# Reshaping a minibinder interface against a DUF2634 domain-containing protein

The target is a DUF2634 domain-containing protein.

Target sequence: MKAPLIIDGDLVMKNGEIQMVEGDEELAQSVESILKTRQGEFFMDTEFGLNRDNLLGKQADQDGAHDDIVEAIAQEERIATMDNISFADDRSTRSRSISLSMTKADDGETISLEDVAVES

Starting binder: NEEEELLREALENAIAQVEGVSDDMAEAFREMADEYLENGMEENPRHLVFKRFREYFRKHKDEPGFDKKEVEKIFFKVGKKFVKAAKKILQ

Modelled complex:
Amino acid sequence: MKAPLIIDGDLVMKNGEIQMVEGDEELAQSVESILKTRQGEFFMDTEFGLNRDNLLGKQADQDGAHDDIVEAIAQEERIATMDNISFADDRSTRSRSISLSMTKADDGETISLEDVAVES
Amino acid sequence: NEEEELLREALENAIAQVEGVSDDMAEAFREMADEYLENGMEENPRHLVFKRFREYFRKHKDEPGFDKKEVEKIFFKVGKKFVKAAKKILQ
Repeated sequence: MKAPLIIDGDLVMKNGEIQMVEGDEELAQSVESILKTRQGEFFMDTEFGLNRDNLLGKQADQDGAHDDIVEAIAQEERIATMDNISFADDRSTRSRSISLSMTKADDGETISLEDVAVES
Repeated sequence: NEEEELLREALENAIAQVEGVSDDMAEAFREMADEYLENGMEENPRHLVFKRFREYFRKHKDEPGFDKKEVEKIFFKVGKKFVKAAKKILQ
């Protein structure tokens, strides 16, 4: 599958052409987009994205955050399993980073994301 | 009716195909399908799968040999097949 390259929420242009990603890079971008979109913020699909109620703040619940991530990633049909989720907190930026290991549905190979920043 | 039969058949196929589905998990999946069908297929089936996973976890987490990661993987795999079947029927 092929999609426009997105960096920091922006399309990337080179020589007047929209840059594209495909294959594993496109799949990784798709998963990252789900994680970085607050569930309910996309009006056209209010279920798209990640429920963040358990991720940050006084009501943070790491087990609940884990479960919410698994549920969110399940909307990506090309992911067969969630193999590992780990969290890292950065108190200086008041953010949480998520690292994932997943198995692809089509070939059973692993795809990983490292240090995806998620903010409240 | 035909939609109900198709969804239940798809679920039973998923239960049979996915390795490691226990009798307790299979019954939980069937109760999930019952709830979905009784409510007129109006609920988000993905949300329903993970609601049922959380209920299963709460019920079984203190049993000897309970492995949350393995159960989660099974719910993810069977759940995705169930959601795919539900969306196809509603199209």

All structures and binding changes described here are computed predictions, and none has been confirmed by measurement.

## The target's loops and exposed backbone

N44T is a predicted loss for binding relative to the starting design, which remains the template, the best design so far on which each variant is built. Binder N44 sits in a loop and hydrogen-bonds to target E47. Threonine holds its polar group closer to the backbone and may fall short, though the variant has no reliable bound structure to show this.

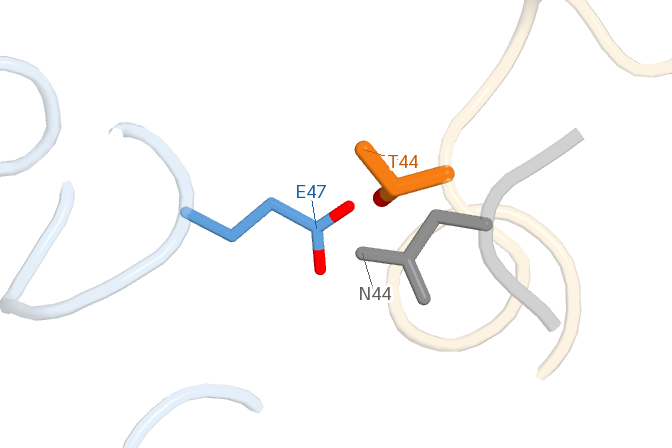
N44T beside target E47, with the old side chain gray, the new one orange and the target blue. Here and below, any dashes link polar atoms that lie close in one sampled model; only those that persist from model to model count as bonds in the text.

Compared with the template, the binder carrying K80V shows a large loss of predicted affinity. K80, on binder helix 4, hydrogen-bonds to the backbone of target A74, E76 and I79 and rests against target E77. The variant cannot be placed with confidence, plausibly because valine is short and has no side-chain hydrogen-bond donor.

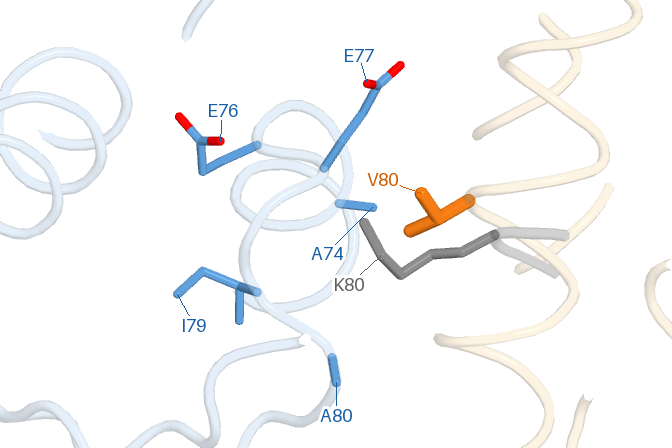
K80V with target A74, E76, E77, I79 and A80.

The F53M+K80Q variant's modelled grip on the target is far tighter than before. On binder helix 3, F53 only grazes target D67, whereas the flexible M53 packs against it. Binder Q80 keeps lysine's backbone hydrogen bonds, now through a neutral amide, and leans on target A74 instead of E77. Elsewhere, binder R54 gains a salt bridge to target D68, while binder K68 loses its bridge to target D67. Neither mutation can be credited alone, and both pass into the new template.

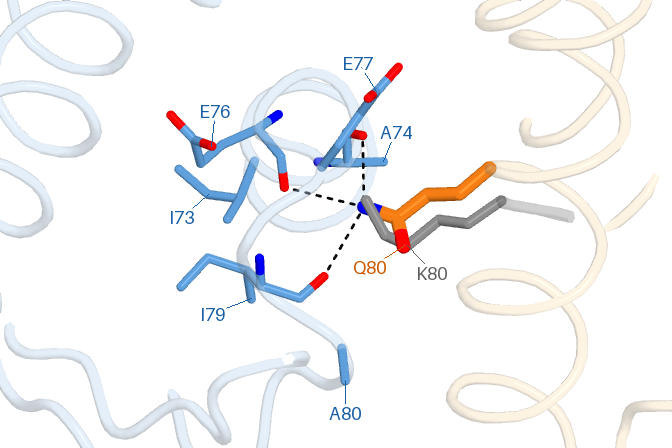
K80Q with target I73, A74, E76, E77, I79 and A80.

Next to the template, the F76L+Q80D variant is predicted to bind far worse. F76, on binder helix 4, covers a largely nonpolar patch of target V70, I73, A74 and I79 through M82. Leucine offers less surface there, and aspartate at binder position 80 cannot donate hydrogen bonds to backbone carbonyls. Either could matter, and no trustworthy complex emerges.

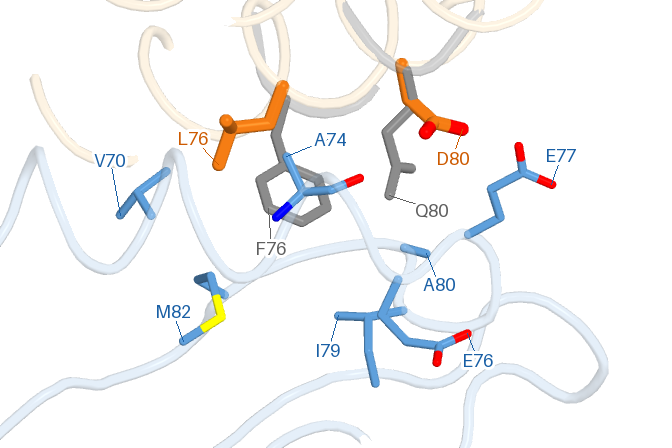
F76L+Q80D laid onto the template's pose, with target V70, A74, E76, E77, I79, A80 and M82.

## The acidic face of the target helix

R54P is a large predicted loss for binding. R54, on binder helix 3, lies against target D67 and forms salt bridges with target D68 and E71. Proline removes the positive charge and tends to break helices, so the damage may involve both the contacts and the fold. How this variant would dock is uncertain.

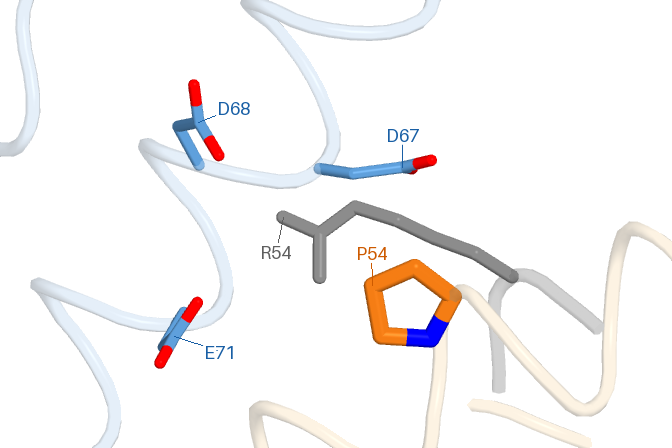
R54P with target D67, D68 and E71.

In comparison to the template, the binder carrying F50M+K68R shows a steep drop in computed affinity. F50, on binder helix 3, presses against target V70, E71 and A74, while K68, on helix 4, only brushes target D67. Losing the ring may loosen the packing, but with paired mutations and no dependable structure, this variant cannot separate their effects.

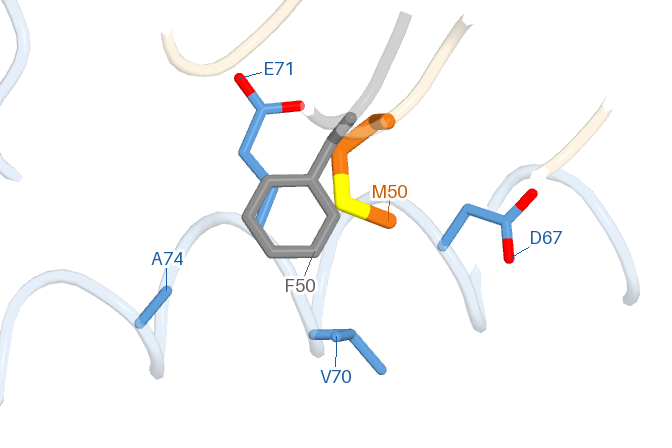
F50M, from the F50M+K68R variant, with target D67, V70, E71 and A74.

The H47Y variant's predicted grip is far looser than before. H47, on binder helix 3, hydrogen-bonds to target E71. Tyrosine can also donate a hydrogen bond, but its hydroxyl lies farther out on a larger ring. A poor fit is a reasonable inference, although no convincing bound arrangement is available to check it.

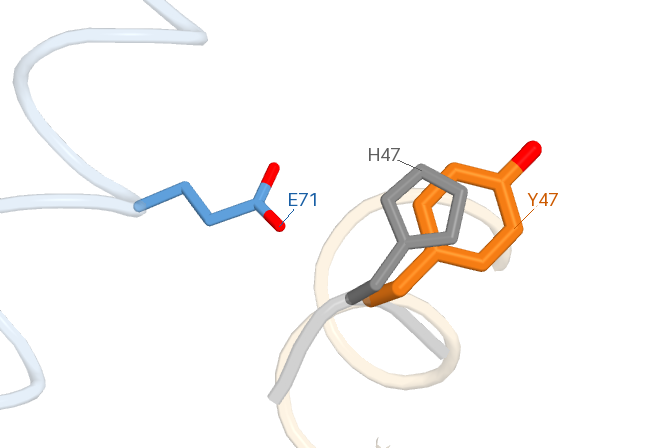
H47Y laid onto the template's pose, beside target E71.

## The nonpolar patch and its borders

Next to the template, the F76W variant is expected to bind worse. Binder W76 touches the same target residues as phenylalanine and adds hydrogen bonds to the backbone of target I79 and A80. Other contacts shift: binder R46 trades its backbone bonds at target E47 and E71 for bonding at A74, binder E72 stops packing against target H66, and binder F57 and K68 engage target D67. These mixed changes do not clearly explain the loss, though the bulkier ring may alter how the binder sits.

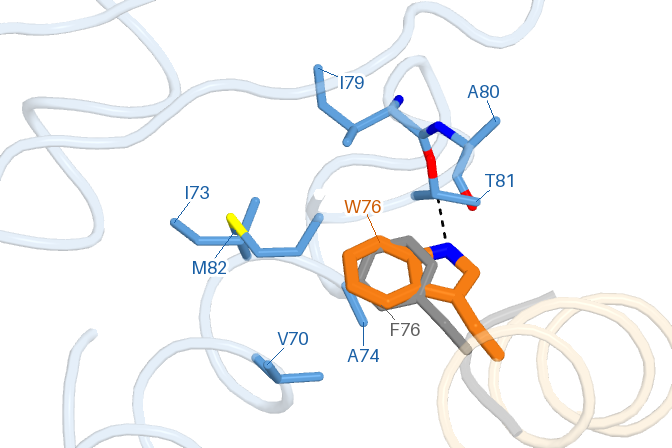
F76W with target V70, I73, A74 and I79 through M82.

F50M on its own is a predicted loss for binding. Binder M50 still meets target V70 and E71, but leaves A74 and reaches D67. Binder R46 loses its backbone hydrogen bonds and M53 its packing on target D67, while binder K73 gains a salt bridge to target D83. A flat, rigid ring seems to suit this surface better than a flexible chain. The loss is smaller than for F50M+K68R, suggesting that K68R adds harm in that pairing.

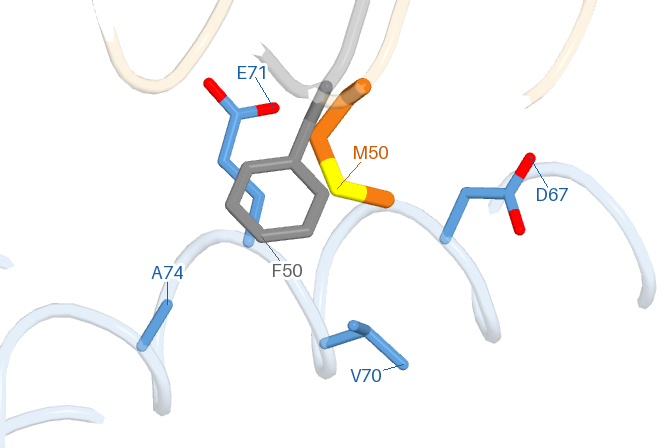
F50M with target D67, V70, E71 and A74.

Compared with the template, the binder carrying E72R+K77L shows a large loss of modelled affinity. On binder helix 4, R72 keeps the hydrogen bond to target H66 and turns a like-charge approach to target D67 into a salt bridge, but gives up packing on target V70. Binder L77 settles onto target A80 and T81, which lysine hardly reaches. Among other shifts, binder R46 loses its bond to target E47 and binder Q80 its packing on target A74. The contacts do not account for so large a loss, a reminder that an appealing charge pair guarantees little.

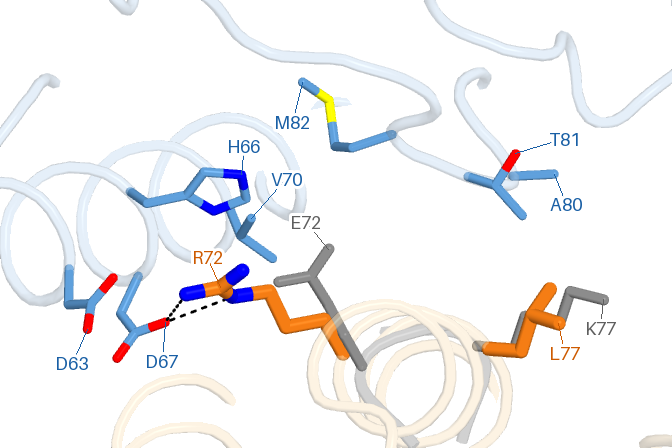
E72R+K77L with target D63, H66, D67, V70, A80, T81 and M82.

The Q80R variant's computed grip on the target is far looser than before. Binder Q80 bonds to the backbone of target A74, E76 and I79, where the helix gives way to a loop. Arginine is a good donor, yet the variant finds no well-defined placement. Since lysine and glutamine both make these bonds, arginine's broad tip may be too large or badly oriented.

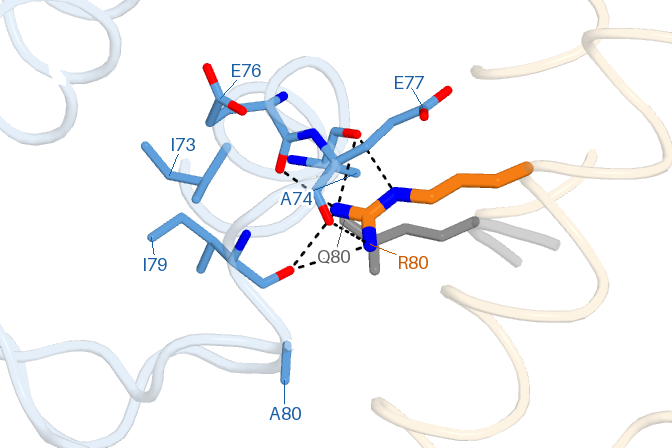
Q80R with target I73, A74, E76, E77, I79 and A80.

Next to the template, the H47N variant is predicted to bind far worse. Asparagine can mimic part of histidine's hydrogen bonding, but at binder position 47 it may not reach target E71; the modelled complex is too uncertain to tell. Together with H47Y, this suggests that histidine's size and geometry matter beyond its polarity.

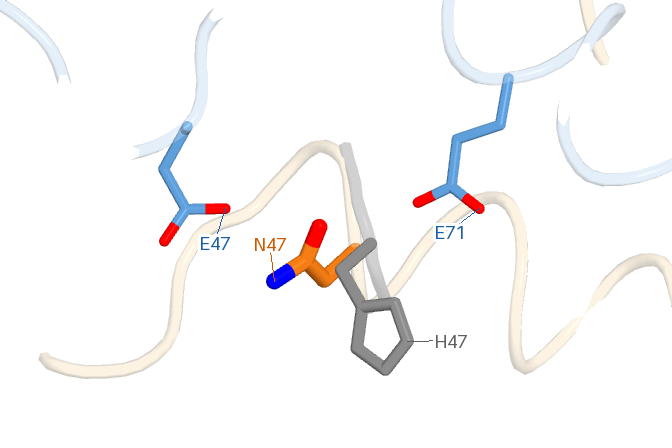
H47N with target E47 and E71.

F76L alone is a computed loss for binding. Binder L76 retains target V70 and A74 but lets go of I73 and I79 through M82, and binder R46 loses its backbone hydrogen bonds. Leucine appears too small for the patch, and with tryptophan also worse, phenylalanine looks the closest fit. The heavier loss for F76L+Q80D implies that Q80D adds a cost in that pair.

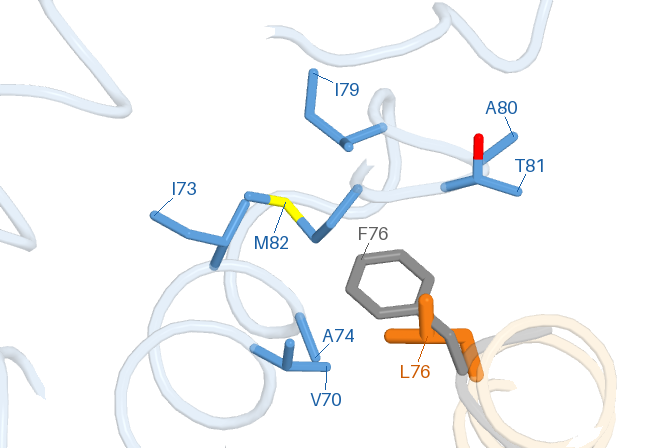
F76L with target V70, I73, A74 and I79 through M82.

## Along binder helix 3

In comparison to the template, the binder carrying R46L shows a gain in predicted affinity. Binder R46 hydrogen-bonds to the backbone of target E47 and E71 and lies across E71, A74 and Q75. Leucine gives up the bonds but keeps the packing on A74 and Q75, and binder H47 now also packs against target E71. A compact nonpolar side chain may cover this spot without the cost of ordering and partly burying an arginine. R46L joins the template.

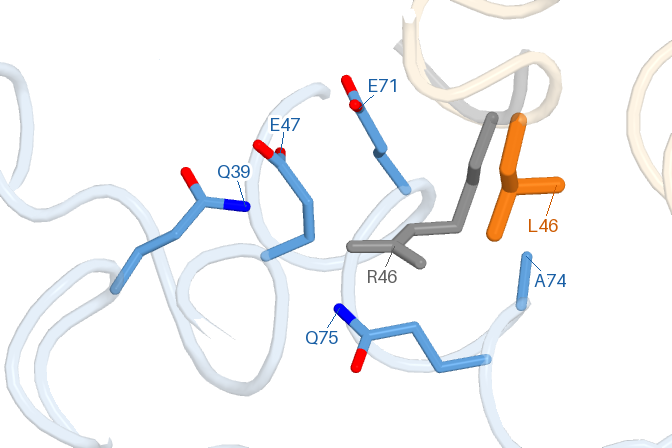
R46L with target Q39, E47, E71, A74 and Q75.

On this template, the H47Y variant's predicted grip is far looser than before. The mutation replaces a histidine that both bonds to and packs against target E71, and again no credible docking results. Tyrosine fares badly beside either R46 or L46, which points to a mismatch at binder position 47 itself.

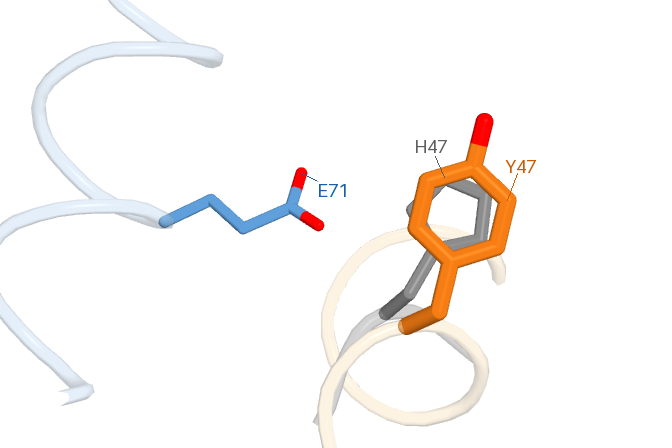
H47Y beside target E71.

Next to the template, the F57R variant is predicted to bind better. Binder F57 only skims target D67, whereas R57 forms a salt bridge with it, and a positive charge plausibly suits this acidic surface better than a ring. Binder L46 also gains packing on target E71. The improvement comes despite losing the bond from binder N44 to target E47, the packing of binder M53 on target D67 and the bridge from binder R54 to target D68. F57R is carried forward.

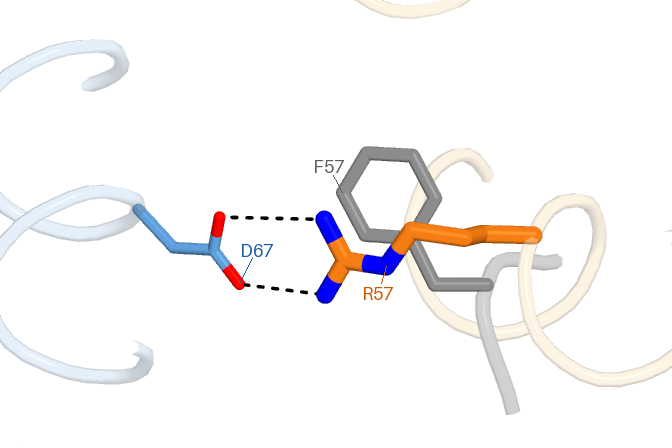
F57R beside target D67.

## The interface as a whole

The best design carries R46L+F53M+F57R+K80Q and is predicted to bind far better than the start, with a confidently modelled interface.

Final binder: NEEEELLREALENAIAQVEGVSDDMAEAFREMADEYLENGMEENPLHLVFKRMREYRRKHKDEPGFDKKEVEKIFFKVGQKFVKAAKKILQ

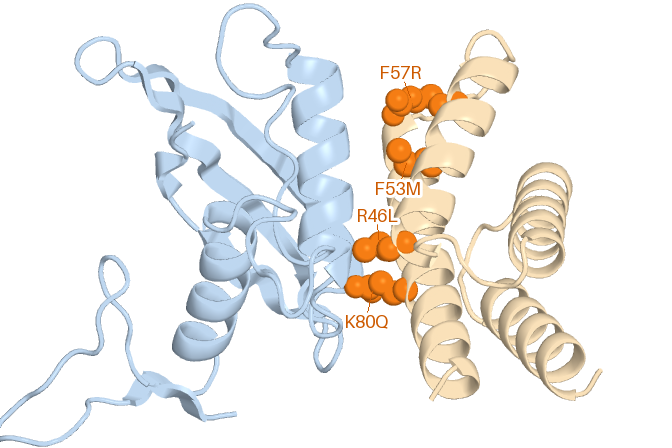
The final complex, with the target pale blue, the binder pale orange and the side chains that differ from the start as orange spheres.

The predictions favor a nonpolar center, with phenylalanine at binder positions 50 and 76 covering the surface around target V70 and A74, and leucine at 46 lying against target E71, A74 and Q75. Around that center they favor well-fitted polar groups: histidine at 47 for target E71, arginine at 54 and 57 near target D67, and asparagine over threonine at 44. Binder position 80 appears to need a donor that fits the backbone of target A74, E76 and I79. Glutamine does so in the best design, though its benefit is seen only together with methionine at 53.

The predictions disfavor proline at binder position 54, methionine at 50, leucine or tryptophan at 76, tyrosine or asparagine at 47, and valine, arginine or probably aspartate at 80. They also disfavor E72R+K77L and F50M+K68R, so even on this acidic target, added positive character is favored only in the right place.